User: The target is the sulfur carrier protein ThiS from Burkholderiales: MTITVNGEPREVPAGSSLEQLVACLTPAPQTLATAVNQQFIAREARAACALREGDAVFTFQAITGG

The starting design is an 86-residue minibinder: SMKALIMQVIEKFLWKIFFKLLLHKGDVKKARKDVAKLIKSDLHEKMANDMLNFVEKKGPRSKKGIIAAVNKGFTLVTAKVRKLLQ

The two are predicted to dock like this:
Amino acid sequence: MTITVNGEPREVPAGSSLEQLVACLTPAPQTLATAVNQQFIAREARAACALREGDAVFTFQAITGG
Amino acid sequence: SMKALIMQVIEKFLWKIFFKLLLHKGDVKKARKDVAKLIKSDLHEKMANDMLNFVEKKGPRSKKGIIAAVNKGFTLVTAKVRKLLQ
């Protein structure tokens, strides 16, 4: 299925969660803040956030340099 | 931890500012009007001004350019807040 990440198209397996996507984007998931469509998704809620066709995912590097 | 929870609250506030900028296609003037309704503390005001001023300085651009500029603003503001909480 196709989603966008920071405005760029990306293919992900159907049934992917936000947690699974973030694991593909970075070895350090805790450094990112994330939102799906209009909703900020807390780090603890990512596993329960199922991605859907056409979802707009935004990631922000919230923790840099320790 | 308490610090991590506080930072996630700050990230959520900054995300609301990000979304207002996207909604208004990078029009900082219109975004400021919406963001003003979200400000409830001096810290909110400082974060919002820092982020909005950064994006305003970068000027109008494509949708991808707006996302990139606001993304950079988010990172810079969270770094400043993290230092204040040390």
């Amino acid at each position: 299925m196709t989603i966008t990440v920071n405005g760029e198209p990306r293919e992900v397996p159907a049934g992917s969660s936000l947690e699974q996507l973030v694991a593909c984007l970075t070895p350090a998931p805790q450094t990112l803040a994330t939102a799906v469509n209009q909703q900020f998704i807390a780090r603890e809620a990512r596993a329960a956030c199922a991605l859907r066709e056409g979802d707009a995912v935004f990631t922000f590097q919230a923790i840099t340099g320790g | 931890s308490m610090k991590a929870l506080i930072m996630q609250v700050i990230e959520k506030f900054l995300w609301k500012i990000f979304f207002k900028l996207l909604l208004h296609k990078g029009d900082v003037k219109k975004a400021r009007k919406d963001v003003a309704k979200l400000i409830k503390s001096d810290l909110h005001e400082k974060m919002a001004n820092d982020m909005l001023n950064f994006v305003e300085k970068k000027g109008p651009r494509s949708k991808k350019g707006i996302i990139a500029a606001v993304n950079k603003g988010f990172t810079l503001v969270t770094a400043k807040v993290r230092k204040l909480l040390q």

Where do they meet?

Model: Binder helices 1 and 4 lie against the target's strands, around A33, A35, F58 and F60. The site extends to target loop residues, including Q38, F40 and A62, and to a helix bearing R43 and E44. All structures and outcomes here are computed predictions, with no assay behind them. Each trial is compared with the baseline, the best design so far.

User: What does V70→F do to affinity for the target?

Model: It raises predicted affinity and joins the baseline. V70, on binder helix 4, makes no steady target contact, whereas phenylalanine rests against target F60, probably because the larger ring spans a gap. Binder W15 also gains contacts with target A33, T34 and F58, while binder Q8 loses its hydrogen bonds to target R43.

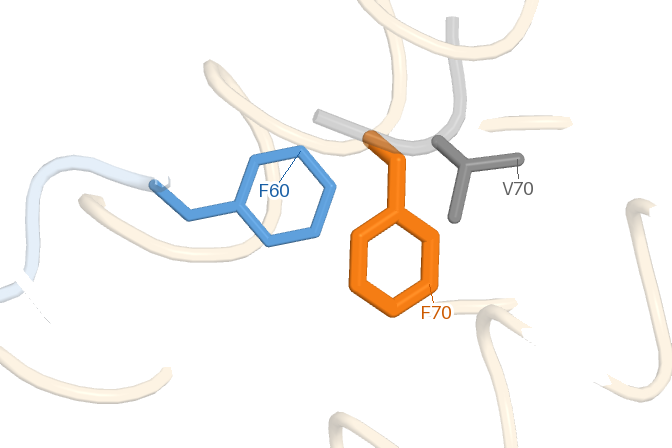
V70→F beside target F60, with the old side chain gray, the new one orange and target residues blue. Only one of the repeated predictions is pictured each time, with dashes for its possible hydrogen bonds; the text goes by what most predictions agree on, which may be fewer bonds.

User: Determine whether binding rises after L23→K.

Model: Yes, predicted binding rises sharply, and the mutation is kept. Neither residue at this helix 1 position makes steady contact with the target, so contacts do not explain the gain. Lysine may suit a solvent-facing spot better than leucine.

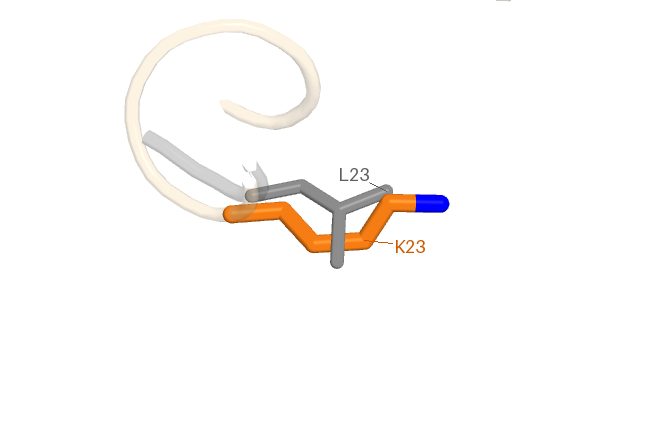
L23→K, with no target residue near enough to draw.

User: Does N71→M make the binder stick better?

Model: No, modelled binding stays roughly where it is, and N71 remains. This helix 4 asparagine touches target F60 and hydrogen-bonds to the backbone of target Q61. Methionine keeps the first contact and trades the bond for packing against target N6, possibly an even exchange.

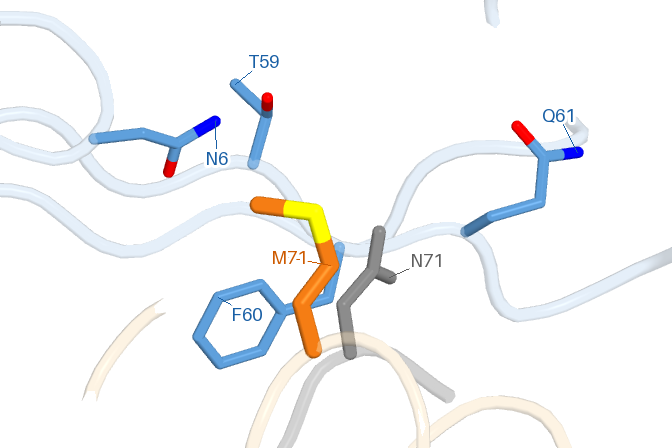
N71→M with target N6, T59, F60 and Q61.

User: What does N71→S do to affinity?

Model: It leaves predicted affinity about the same, and the baseline stands. Serine still touches target F60 but lacks the bond to target Q61. Taken with methionine, this suggests that the bond is dispensable.

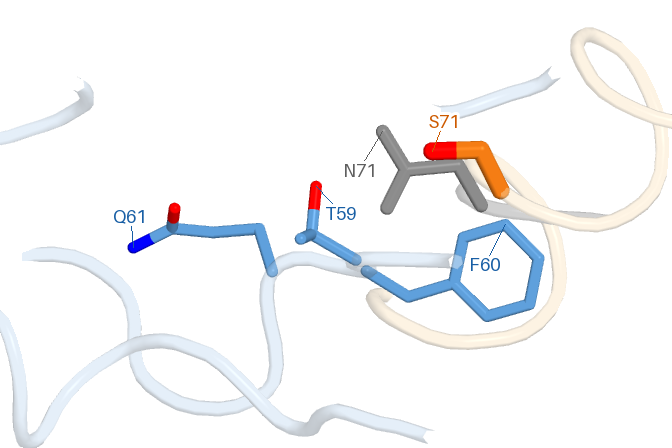
N71→S with target T59, F60 and Q61.

User: Does binding rise after F18→Y?

Model: No, predicted binding falls steeply, so F18 stays. Both rings reach from helix 1 to target F58 and F60, although binder F19 loses its contact with target F58 after the mutation. A likely cost is placing tyrosine's hydroxyl in a nonpolar patch without a hydrogen-bond partner.

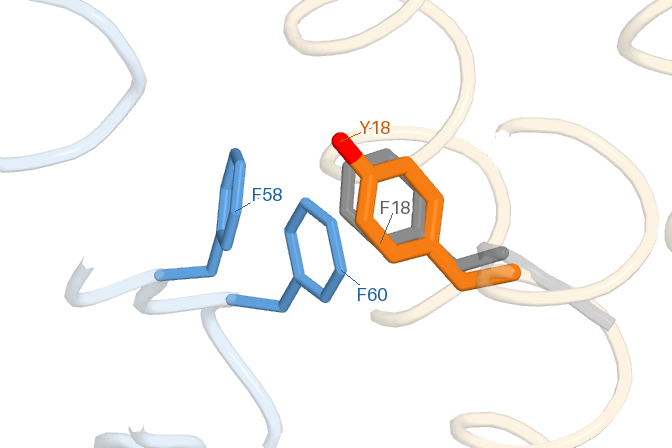
F18→Y with target F58 and F60.

User: Does E11→R give a tighter hold on the target?

Model: No, it makes computed binding far worse and is dropped. E11, on binder helix 1, forms a salt bridge with target R43. Arginine loses the bridge and only grazes target A33 and A62. Its positive charge presumably sits poorly near the target's arginine.

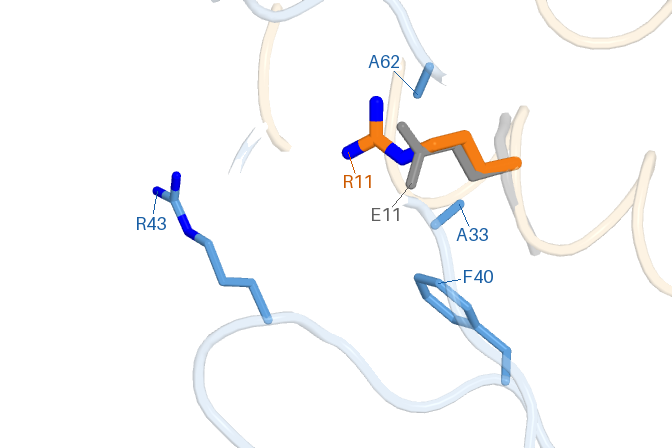
E11→R with target A33, F40, R43 and A62.

User: How does F19→W affect affinity?

Model: Predicted affinity hardly moves, and the baseline keeps F19. Either ring at this helix 1 position contacts target A35, Q38 and F58. Tryptophan adds a hydrogen bond to the backbone of target Q38, while binder L22 loses contact with target F58, so gain and loss may cancel.

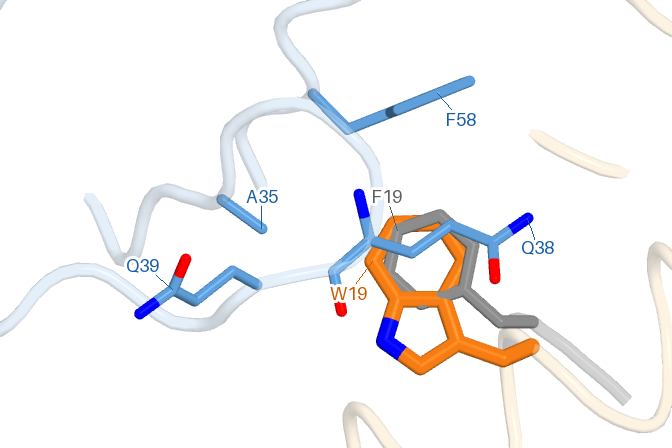
F19→W with target A35, Q38, Q39 and F58.

User: Determine whether binding rises after E11→D.

Model: No, it is predicted to fall a long way, and E11 stays. Aspartate lies against target F40 and makes no salt bridge with target R43. The charge is preserved, but a side chain one carbon shorter apparently cannot deliver it to the same place.

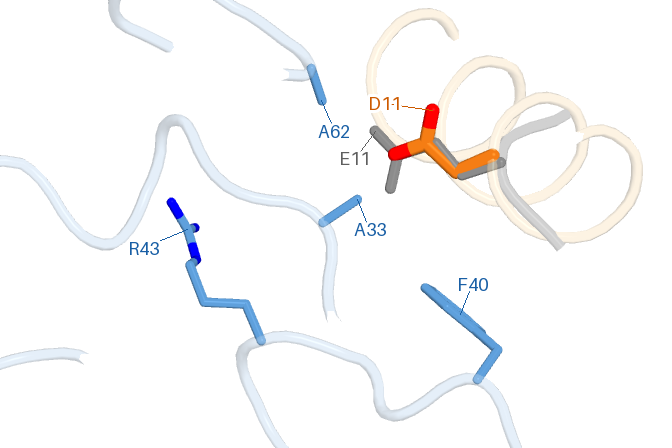
E11→D with target A33, F40, R43 and A62.

User: Does Q8→E make the binder stick better?

Model: No, expected binding is about level, so Q8 is retained. On binder helix 1, both residues touch target F40. Glutamate adds a salt bridge to target R43 and a hydrogen bond to its backbone, but also approaches the negative charge of target E44. That repulsion may offset the attraction.

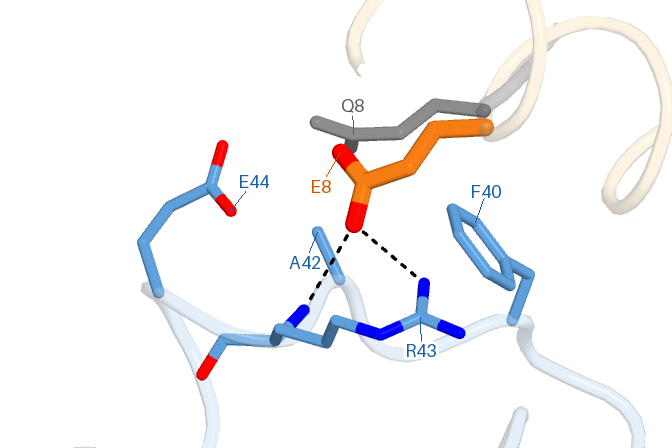
Q8→E with target F40, A42, R43 and E44.

User: What does F74→L do to affinity?

Model: It greatly reduces predicted affinity and is not kept. F74, on binder helix 4, spans target A33, F60 and A62, of which leucine reaches only F60. Binder E11 also loses its salt bridge, and binder N71 and T75 lose their bonds to the backbone of target Q61. New contacts form at target I63, suggesting that the interface shifts without the ring.

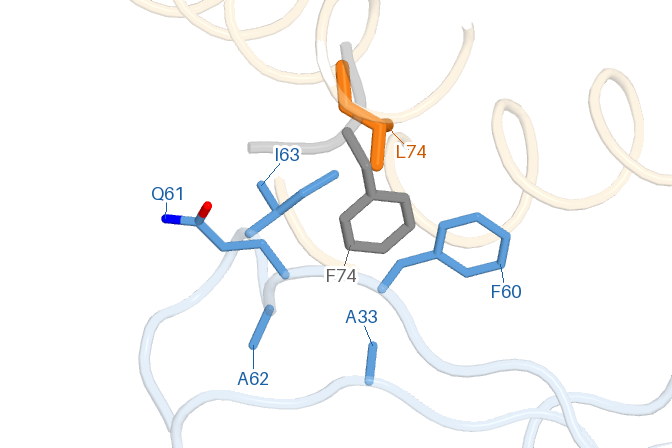
F74→L with target A33, F60, Q61, A62 and I63.

User: Does binding go up with F19→Y?

Model: No, modelled binding drops sharply, and F19 stays. Tyrosine keeps the contacts with target A35, Q38 and F58 and adds a hydrogen bond to the Q38 backbone. The tolerated tryptophan does the same, so these contacts do not explain the loss.

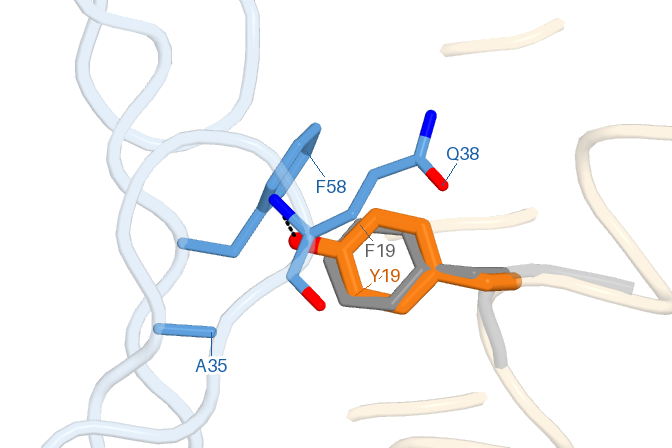
F19→Y with target A35, Q38 and F58.

User: Does E11→S help the binder hold on?

Model: No, predicted binding is far worse, and the baseline is unchanged. The complex cannot be placed reliably, so serine's contacts are unknown. A short, neutral side chain would not be expected to replace glutamate's salt bridge to target R43, which fits the other trials at this position.

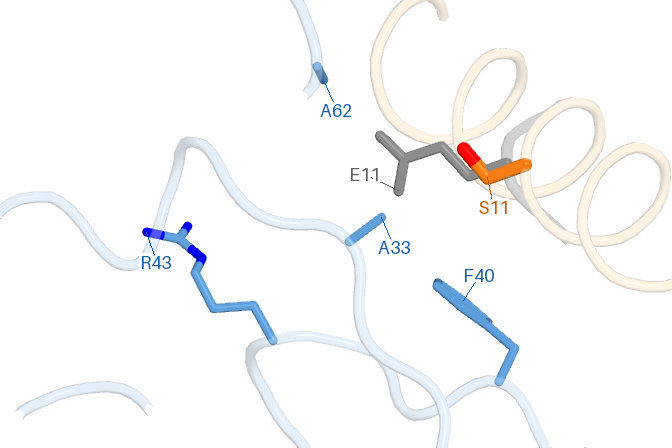
E11→S with target A33, F40, R43 and A62.

User: What happens to affinity with F70→L?

Model: Computed affinity falls, so F70 remains. Leucine only brushes target F60, where phenylalanine makes steady contact. Binder N71 also loses its bond to target Q61, and binder F74 its contact with target A62. Like valine, leucine seems to lack the reach or flat surface that suits this spot.

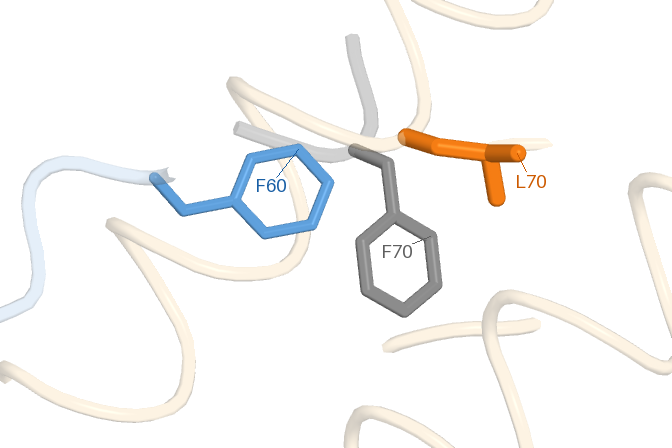
F70→L with target F60.

User: Determine whether binding rises after F74→N.

Model: No, predicted binding falls heavily, and F74 stays. Asparagine gives up the packing against target A33, F60 and A62 and just skims target Q61. As with leucine, the salt bridge to target R43 and hydrogen bonds to the Q61 backbone disappear, again suggesting that the ring holds its neighbours in position.

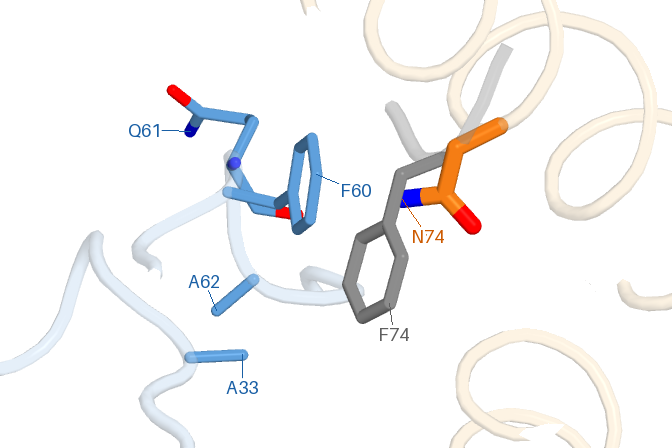
F74→N with target A33, F60, Q61 and A62.

User: Does I67→H make the binder stick better?

Model: No, modelled binding stays about the same, and I67 is retained. From helix 4, isoleucine contacts target N6 and F58. Histidine keeps both, reaches target F60, and hydrogen-bonds to target N6 and the backbone of target T59. The cost of stripping water from a polar ring may absorb the benefit.

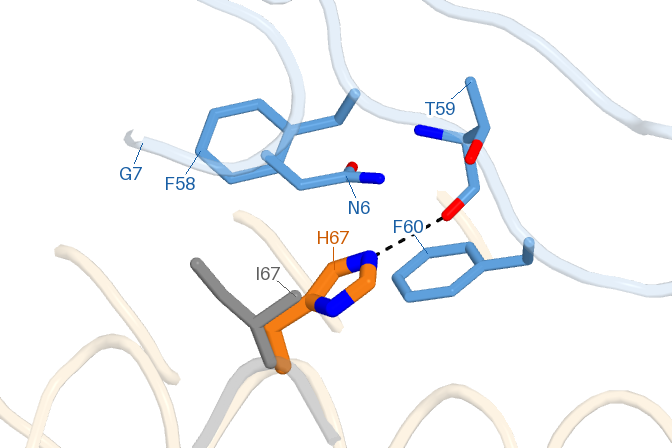
I67→H with target N6, G7, F58, T59 and F60.

User: What does W15→F do to affinity?

Model: It raises predicted affinity and enters the baseline. At this helix 1 position, phenylalanine keeps tryptophan's contacts with target A33, T34, A35, F40, F58 and F60, losing only T59. Binder Q8 regains contact with target A42 and hydrogen bonds to target R43, though those bonds also return in trials that bring no gain. The smaller ring may simply fit more comfortably.

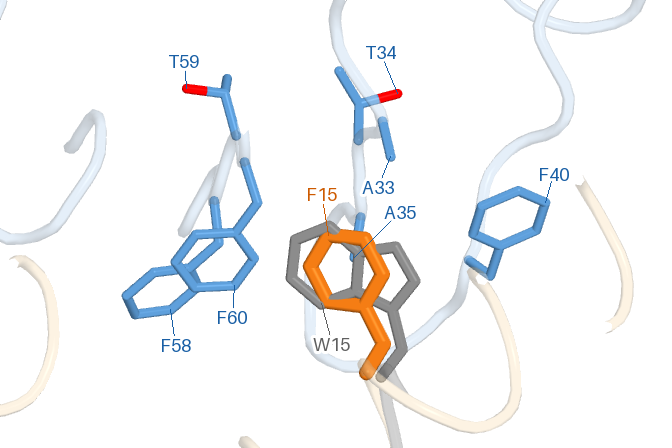
W15→F with target A33, T34, A35, F40, F58, T59 and F60.

User: Does binding rise after R82→K?

Model: No, predicted binding stays essentially flat, so R82 remains. This helix 4 arginine makes only glancing contact with target A62 and I63, while lysine lies against target G65. Binder T78 shifts its hydrogen bond from the backbone of target A62 to that of I63. This edge of the interface appears to accept either arrangement.

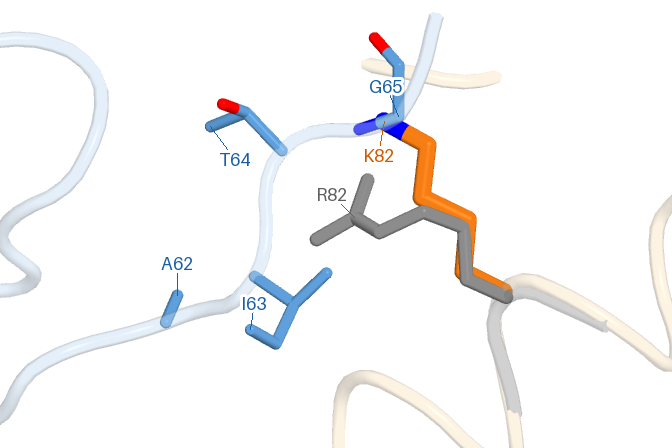
R82→K with target A62, I63, T64 and G65.

User: Which design is best overall?

Model: The one carrying V70→F, L23→K and W15→F, which is predicted to bind far better than the start, with a confidently modelled interface: SMKALIMQVIEKFLFKIFFKLLKHKGDVKKARKDVAKLIKSDLHEKMANDMLNFVEKKGPRSKKGIIAAFNKGFTLVTAKVRKLLQ

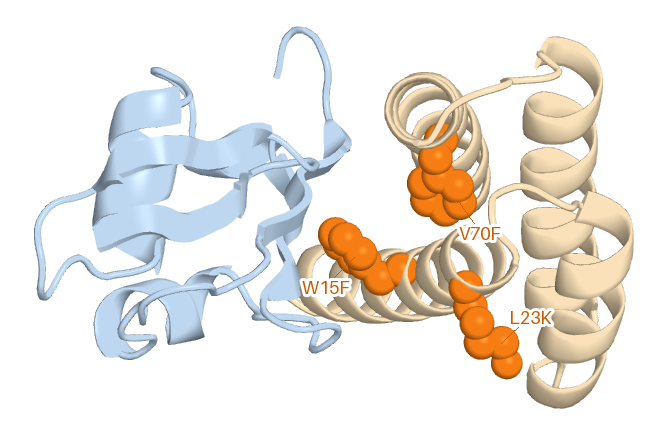
The whole final complex, with the target pale blue, the binder pale orange and side chains that differ from the start as orange spheres.

User: What does this target want from a binder?

Model: The predictions favor a cluster of phenylalanines, at binder positions 15, 18, 19, 70 and 74, covering the nonpolar face around target A33, A35, F58 and F60. Beside it, they favor glutamate at binder position 11, which has both the charge and the length to pair with target R43. Away from the contacts, lysine is strongly preferred to leucine at binder position 23.

Binder positions 8, 67, 71 and 82 tolerate the mutations tried, as does 19 with tryptophan, but added hydrogen bonds at 8, 19 and 67 bring no predicted gain. The choices to avoid in the binder, by these predictions, are tyrosine at 18 or 19, the bulkier tryptophan at 15, smaller non-aromatic side chains at 70 or 74, and shortening, neutralizing or reversing the charge of E11.